# Varying a nanobody against a Dulem virus 197 nonstructural protein

Target, the nonstructural protein of Dulem virus 197 (possibly one domain of it): MTIFAIYDLKAKKFVSYYVVDNTADFIRSIVSLVNSGKEENNLVKYSDEFELYKIGVIDSIDGSISALHELVGLLSDFRGAVAHV

Starting nanobody, numbered sequentially rather than by an antibody scheme: EVQLQASGGGFVQPGGSLRLSCAASGYTSDYPIMGWFRQAPGKEREFVSAISLGGDPTTYYADSVKGRFTISRDNSKNTVYLQMNSLRAEDTATYYCAPSYYFNLERNSMRPSYWGQGTQVTVSS

Predicted complex (target, then binder):
Amino acid sequence: MTIFAIYDLKAKKFVSYYVVDNTADFIRSIVSLVNSGKEENNLVKYSDEFELYKIGVIDSIDGSISALHELVGLLSDFRGAVAHV
Amino acid sequence: EVQLQASGGGFVQPGGSLRLSCAASGYTSDYPIMGWFRQAPGKEREFVSAISLGGDPTTYYADSVKGRFTISRDNSKNTVYLQMNSLRAEDTATYYCAPSYYFNLERNSMRPSYWGQGTQVTVSS
């Protein structure tokens, strides 16, 4: 399983966490959200203030967690993007 | 850990052809897109081409290479290829493959997550 988190550039802290089995589907859902026009969602309205990170992997056999710090992208960079599965 | 090995570079005359390969070894990973970038001396890395790895392939090209370069893949070998035809001196660069989570249609490029080792292509008269 993969751990993703949203980083708030204004607050200078991580604000949301997601544990997912399928990274490609998750990235597609975030890209779709940013392009949805749903301005009631702060991640859409302020997409230039949030970054998506891959912050860990959970071993499905022994449950160990390995830390990562991989920037996936600034959410406003997802405007006009496509994700493939 | 995923390792990317770019190969197939060489010395070629203008108008010639080369085929680059990018083999992934180890964990082949969550990245649904593989692409090629190049860097000439004194310049920044620039996007060349990309291909989606799942489903029916979708391909992308920089304007400077459209009609001359063809990207393809062989998923059974975890390998992506770049066929380069009608090579020009300005194609001289180190070529890198890189994976990505998404492709940006407005910028006609992608954000690479990390880089493999490069392969040198030299086009000289």

All structures and binding effects described here were predicted by computation, and none was measured.

## Around the target's Glu70 and Thr23

The first design added p.Ser113Thr to the starting template and left predicted binding about the same. Serine and threonine at this CDR3 position both only grazed the target's Glu70, so the extra methyl group apparently found little to do. The binder's Tyr102 and Arg107 gained polar links to the target's Asp77, with no net benefit.

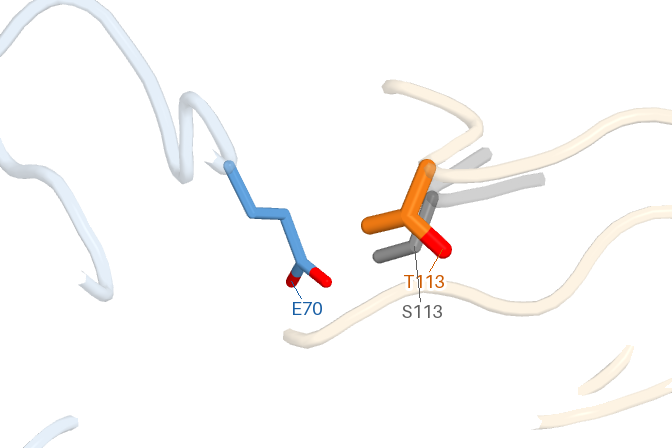
The p.Ser113Thr site by the target's Glu70, with the old side chain gray, the new one orange and target residues blue. Dashes in these pictures mark polar contacts in a single prediction; the description keeps to bonds found in a majority of the models.

With p.Asp30Asn in CDR1, the modelled interface was essentially unchanged. Aspartate had formed a salt bridge with the target's Lys54 and had hydrogen-bonded to and rested against its Thr23. Neutral asparagine kept only a faint touch on Thr23. These interactions seemed dispensable, perhaps because water competes well for exposed polar groups.

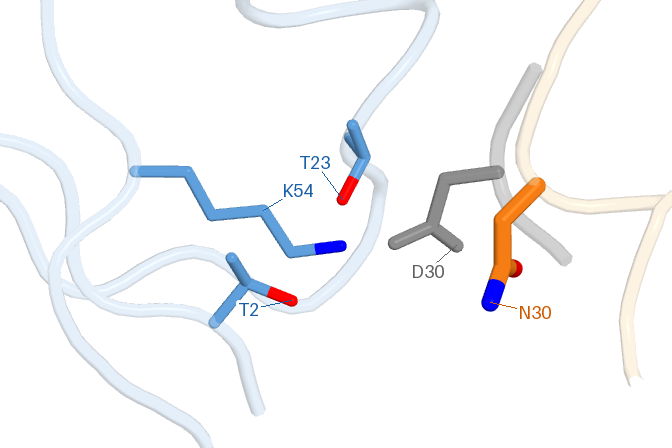
The p.Asp30Asn site with the target's Thr2, Thr23 and Lys54.

## The target's C-terminal helix and tail

The CDR3 mutation p.Tyr102Phe made no appreciable difference to predicted binding. Like tyrosine, phenylalanine lay against the target's Phe78 and Ala81, and it also reached Asp77. Elsewhere, the binder's Arg111 gained a salt bridge to that aspartate, while its Asp30 left the target's Thr23. The hydroxyl thus appeared optional on this largely nonpolar patch.

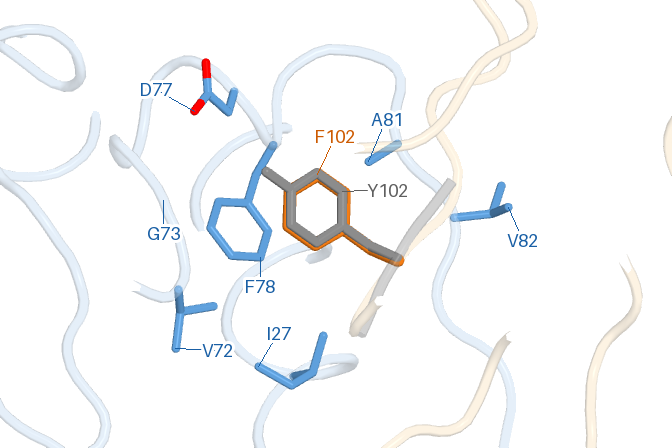
The p.Tyr102Phe site among target residues including Asp77, Phe78 and Ala81.

In CDR2, p.Gly54Ile was predicted to bind about as well as the template. Glycine had hardly reached the target's terminal Val85, whereas isoleucine settled against it. Pairing hydrophobic side chains often helps, but here the added contact alone was evidently not enough.

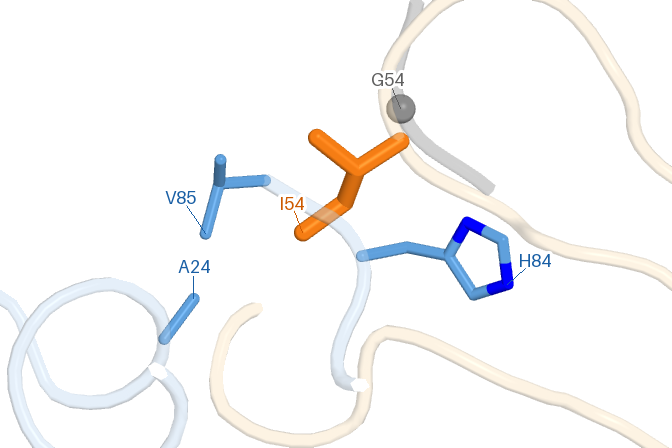
The p.Gly54Ile site with the target's Ala24, His84 and Val85.

Predicted binding was far weaker with p.Tyr102Asn. The binder's ring had covered the target's Phe78 and Ala81, and with asparagine in its place the nanobody could not be positioned reliably. Since phenylalanine had been tolerated, the likely requirement was a broad nonpolar surface, which a small amide cannot supply.

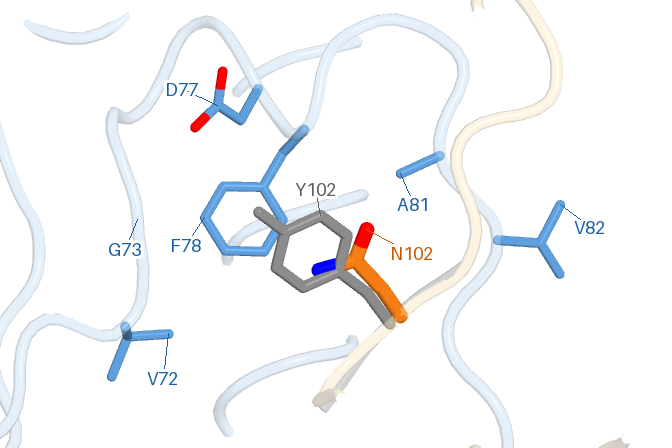
The p.Tyr102Asn site with target residues including Val72, Phe78 and Ala81.

The modelled interface deteriorated with p.Leu105Gly in CDR3. The backbone hydrogen bond to the target's Gly80 survived, but leucine's contact with the target's Val82 disappeared, and a new salt bridge from the binder's Arg107 to the target's Asp77 did not compensate. Lost hydrophobic burial probably explained the decline, and glycine may also have loosened the loop.

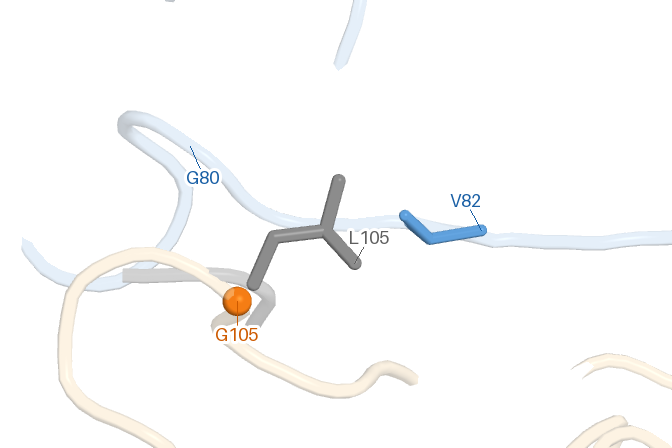
The p.Leu105Gly site with the target's Gly80 and Val82.

The design carrying p.Gly55Asp in CDR2 was predicted to bind much as before. Glycine had only brushed the target's Val85, and aspartate found no lasting partner, presumably leaving its charge in solvent. The binder's Asp30 again lost touch with the target's Thr23 at no evident cost. The starting sequence remained the template.

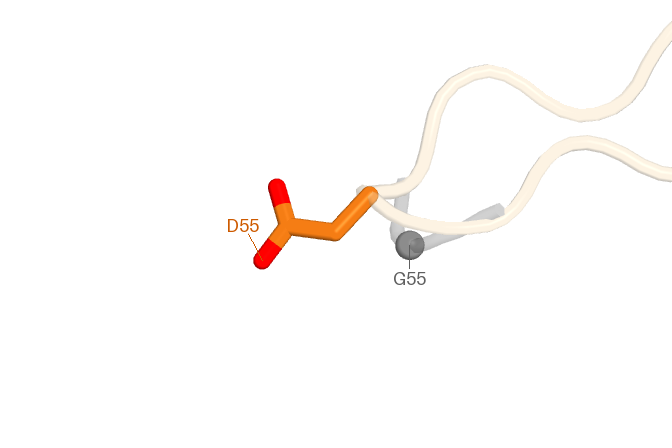
The p.Gly55Asp site, with no target residue close enough to be drawn.

## CDR1, between the target's Ala24 and Glu70

The CDR1 mutation p.Pro32Thr was predicted to bind better, and this design became the template. Proline had leaned on the target's His84, whereas threonine met Ala24 in a target helix. CDR3 contacts shifted too: the binder's Tyr102 reached the target's Val72, and both Tyr102 and the binder's Asn104 hydrogen-bonded to the target's Asp77. Some contacts were lost, including that of the binder's Ile33 with His84. Releasing proline's backbone constraint may have let the loops settle more favorably.

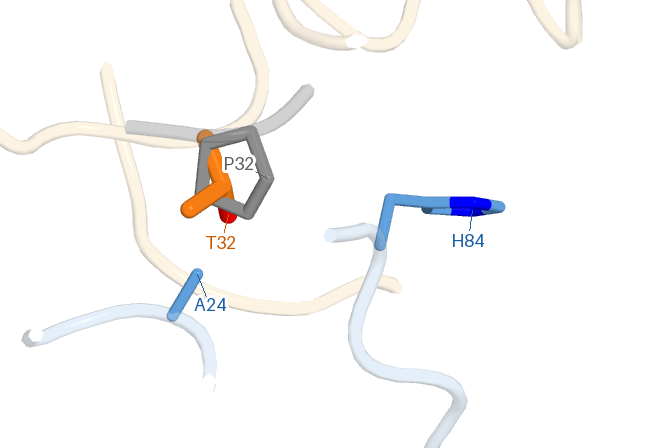
The p.Pro32Thr site with the target's Ala24 and His84.

Next door, p.Tyr31Asp weakened predicted binding. Tyrosine had lain along the target's Glu70 and hydrogen-bonded to it, while aspartate held no stable contact. A short, negative side chain was probably a poor partner for that glutamate. The binder's Thr32 also left the target's Ala24, and its Tyr101 gained contacts with the target's tail, suggesting a wider shift.

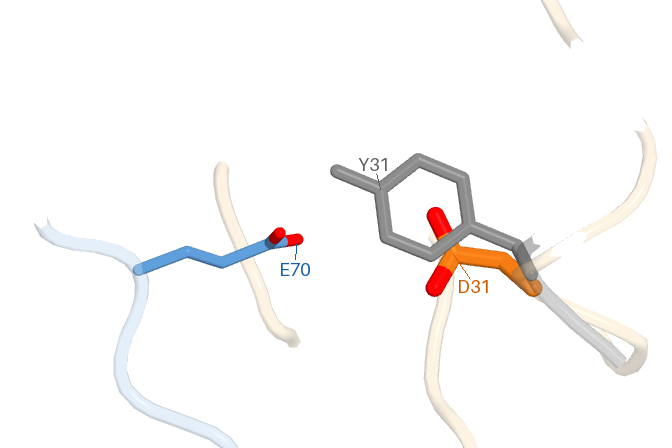
The p.Tyr31Asp site beside the target's Glu70.

## CDR3 and CDR2, from the target's Glu70 to Val85

The modelled interface improved with p.Arg111Asn in CDR3, which joined p.Pro32Thr in the template. Arginine had rested against the target's Leu71, whereas asparagine hydrogen-bonded to the backbone of its Val72. The binder's framework residue Tyr60 also drew against the target's His84. A compact amide can satisfy an exposed backbone group with less loss of freedom than a long arginine, which may explain the gain.

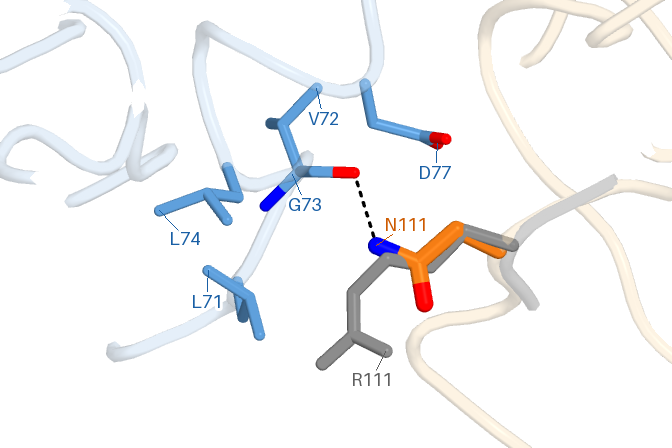
The p.Arg111Asn site with target residues including Leu71, Val72 and Asp77.

The design with p.Phe103Tyr in CDR3 was predicted to bind worse. Both residues made the same backbone hydrogen bond with the target's Val82, so the direct contact did not explain the difference. The binder's Asn104 traded its hydrogen bond to the target's Asp77 and its contact with Gly80 for a bond to the Arg79 backbone, and its Asn111 let go of the target's Val72. The added hydroxyl may have disturbed the shape of the loop.

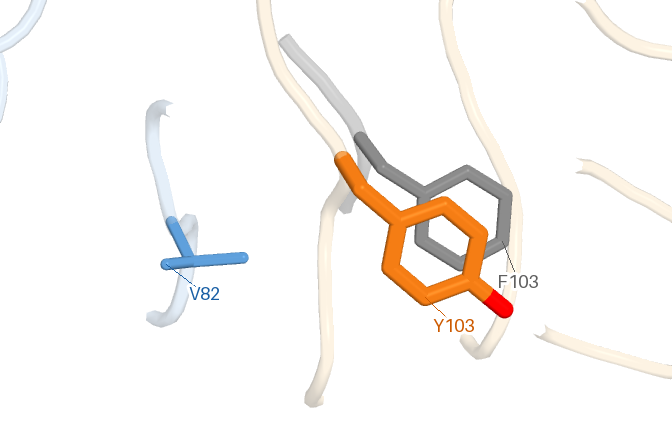
The p.Phe103Tyr site beside the target's Val82.

Predicted binding held steady with p.Thr58Ala in CDR2. Threonine had sat against the target's His84, which alanine scarcely reached, and the binder's Tyr60 lost its close fit to the same histidine. Snug packing around this side chain seemed to contribute little, and the template kept its threonine.

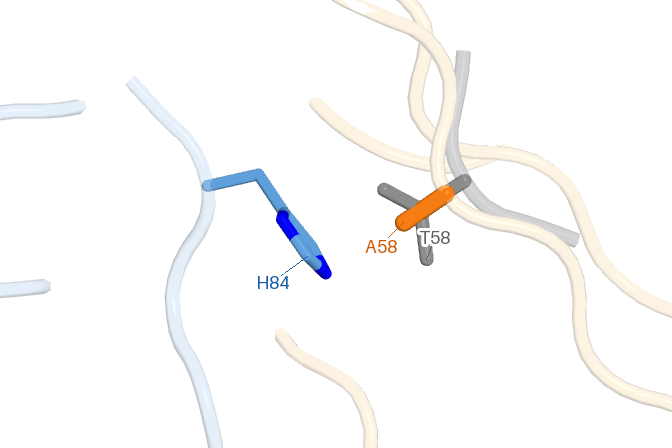
The p.Thr58Ala site beside the target's His84.

With p.Tyr101Asp in CDR3, the modelled interface deteriorated sharply. Tyrosine had spanned the target's Thr23, Ile27, Glu70 and Val72 and hydrogen-bonded to Glu70. Aspartate still touched Ile27 and Val72 and formed a salt bridge with the target's Lys54, but the binder's Asp30 lost its own bridge to that lysine. The new carboxylate also sat close to Glu70. Repulsion, together with a charge placed against hydrophobic residues, probably outweighed the new ion pair.

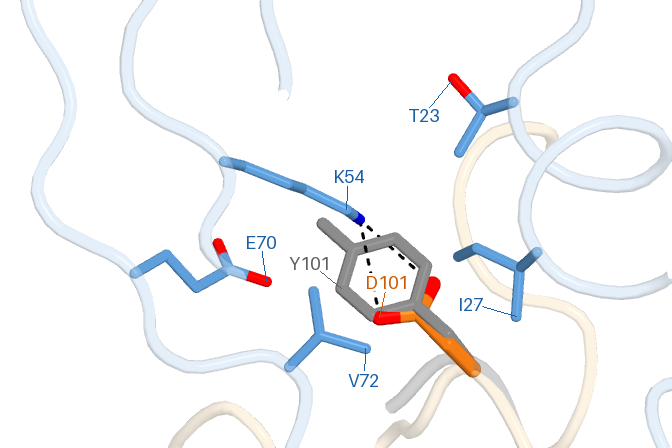
The p.Tyr101Asp site with the target's Thr23, Ile27, Lys54, Glu70 and Val72.

Another CDR3 mutation, p.Arg107Tyr, gave weaker predicted binding. In this template, arginine formed a salt bridge with the target's Asp77, and uncharged tyrosine made no persistent contact in its place. The binder's Tyr101 also lost its hold on the target's Glu70, and its Thr32 moved from the target's Ala24 to His84 and Val85. The missing charge pair was a plausible cause, though these distant changes may have contributed.

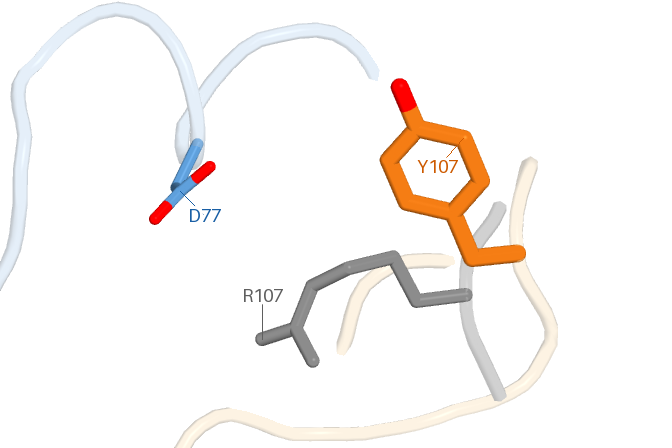
The p.Arg107Tyr site beside the target's Asp77.

The p.Phe103Asn design was predicted to bind far worse. Phenylalanine's backbone had paired with the target's Val82, but no dependable binding arrangement emerged with asparagine. Either residue could in principle make that bond, so the contact alone did not account for the loss. Taken with the tyrosine result, this suggested that a large, wholly nonpolar ring helped hold CDR3 in shape.

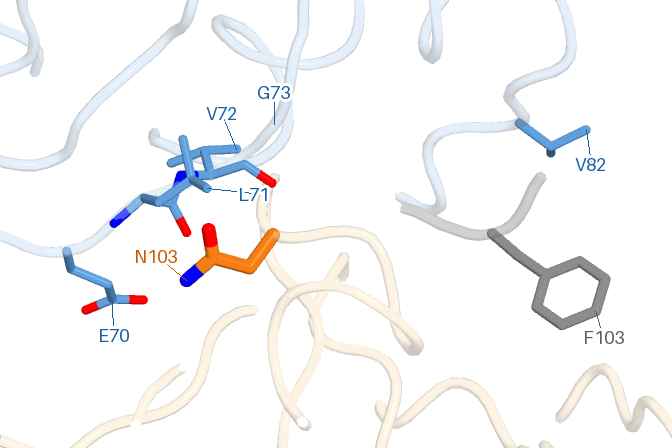
The p.Phe103Asn variant laid onto the earlier design's pose, with target residues including Glu70, Val72 and Val82.

At the base of CDR3, p.Ser100Gly had no clear effect on predicted binding. Neither serine nor glycine kept in contact with the target, and the loop apparently tolerated the extra flexibility. The mutation was not carried forward.

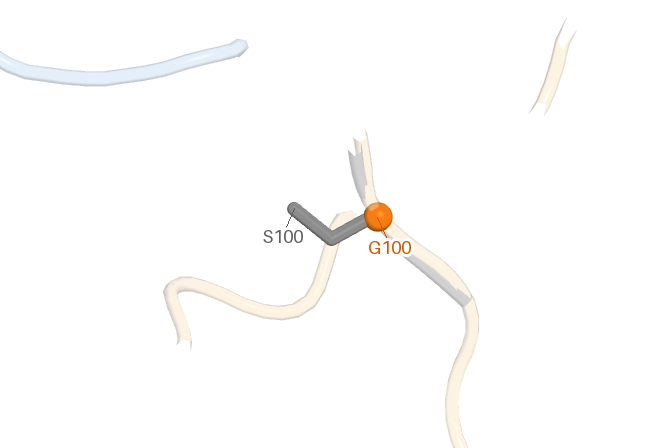
The p.Ser100Gly site, with no target residue near enough to be shown.

In CDR2, p.Gly54Asn strengthened predicted binding and was added to the template. Where glycine had just skimmed the target's Val85, asparagine lay against it and hydrogen-bonded to the backbone of His84. Isoleucine had also reached Val85 without benefit, so the hydrogen bond was the likelier source of the gain, although the two mutations were tested on different templates.

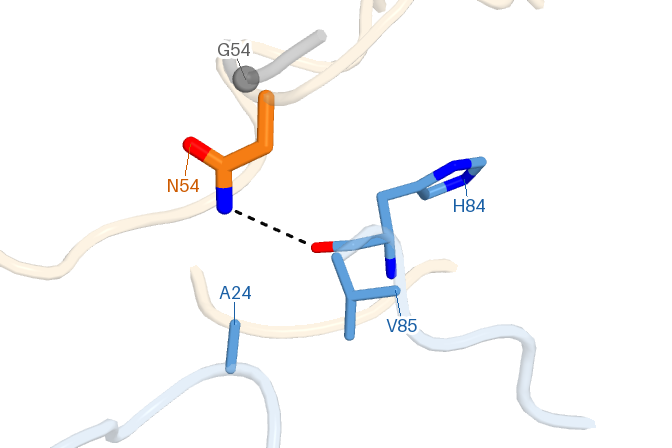
The p.Gly54Asn site with the target's Ala24, His84 and Val85.

## The interface as a whole

The best design overall was p.Pro32Thr/p.Gly54Asn/p.Arg111Asn, which was predicted to bind far better than the starting nanobody and had a confidently modelled interface. In that model, the binder's Ser113 hydrogen-bonded to the target's Glu70, while its Asn111 no longer showed the bond to the target's Val72, leaving the reason for that mutation's benefit uncertain.

Final nanobody: EVQLQASGGGFVQPGGSLRLSCAASGYTSDYTIMGWFRQAPGKEREFVSAISLNGDPTTYYADSVKGRFTISRDNSKNTVYLQMNSLRAEDTATYYCAPSYYFNLERNSMNPSYWGQGTQVTVSS

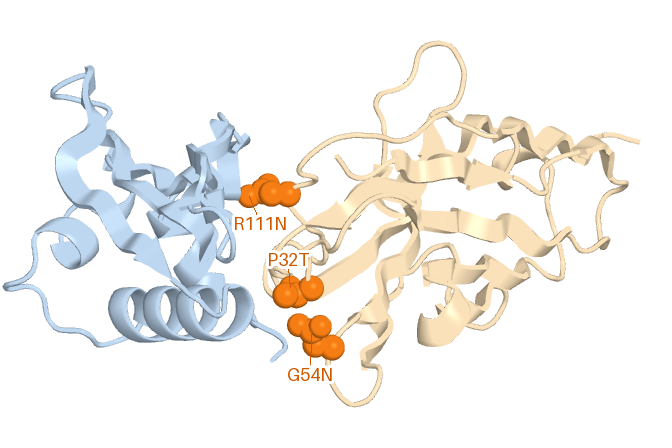
The final complex, with the target pale blue, the binder pale orange and the side chains that differ from the start as orange spheres.

The predictions favored a binder anchored by CDR3 aromatics: Tyr101 across the target's Thr23, Ile27, Glu70 and Val72, tyrosine or phenylalanine at binder position 102 over the target's Phe78 and Ala81, and phenylalanine at binder position 103. Backbone pairing with the target's Gly80 and Val82 ran alongside, with the binder's Leu105 providing hydrophobic cover for Val82.

Around that core, the models preferred complementary partners for the target's acids, with the binder's Tyr31 at Glu70 and its Arg107 at Asp77. They also favored compact polar side chains on the binder: Thr32 by the target's Ala24, Asn54 within reach of the target's His84 backbone, and Asn111 in place of arginine. Binder positions 30, 55, 58, 100 and 113 tolerated the mutations tried. The predictions argued against placing negative charge near the target's Glu70, stripping the binder's Leu105 of its side chain, removing the charge of its Arg107, adding a hydroxyl to its Phe103 and, above all, exchanging the aromatic rings at binder positions 101 to 103 for small polar groups.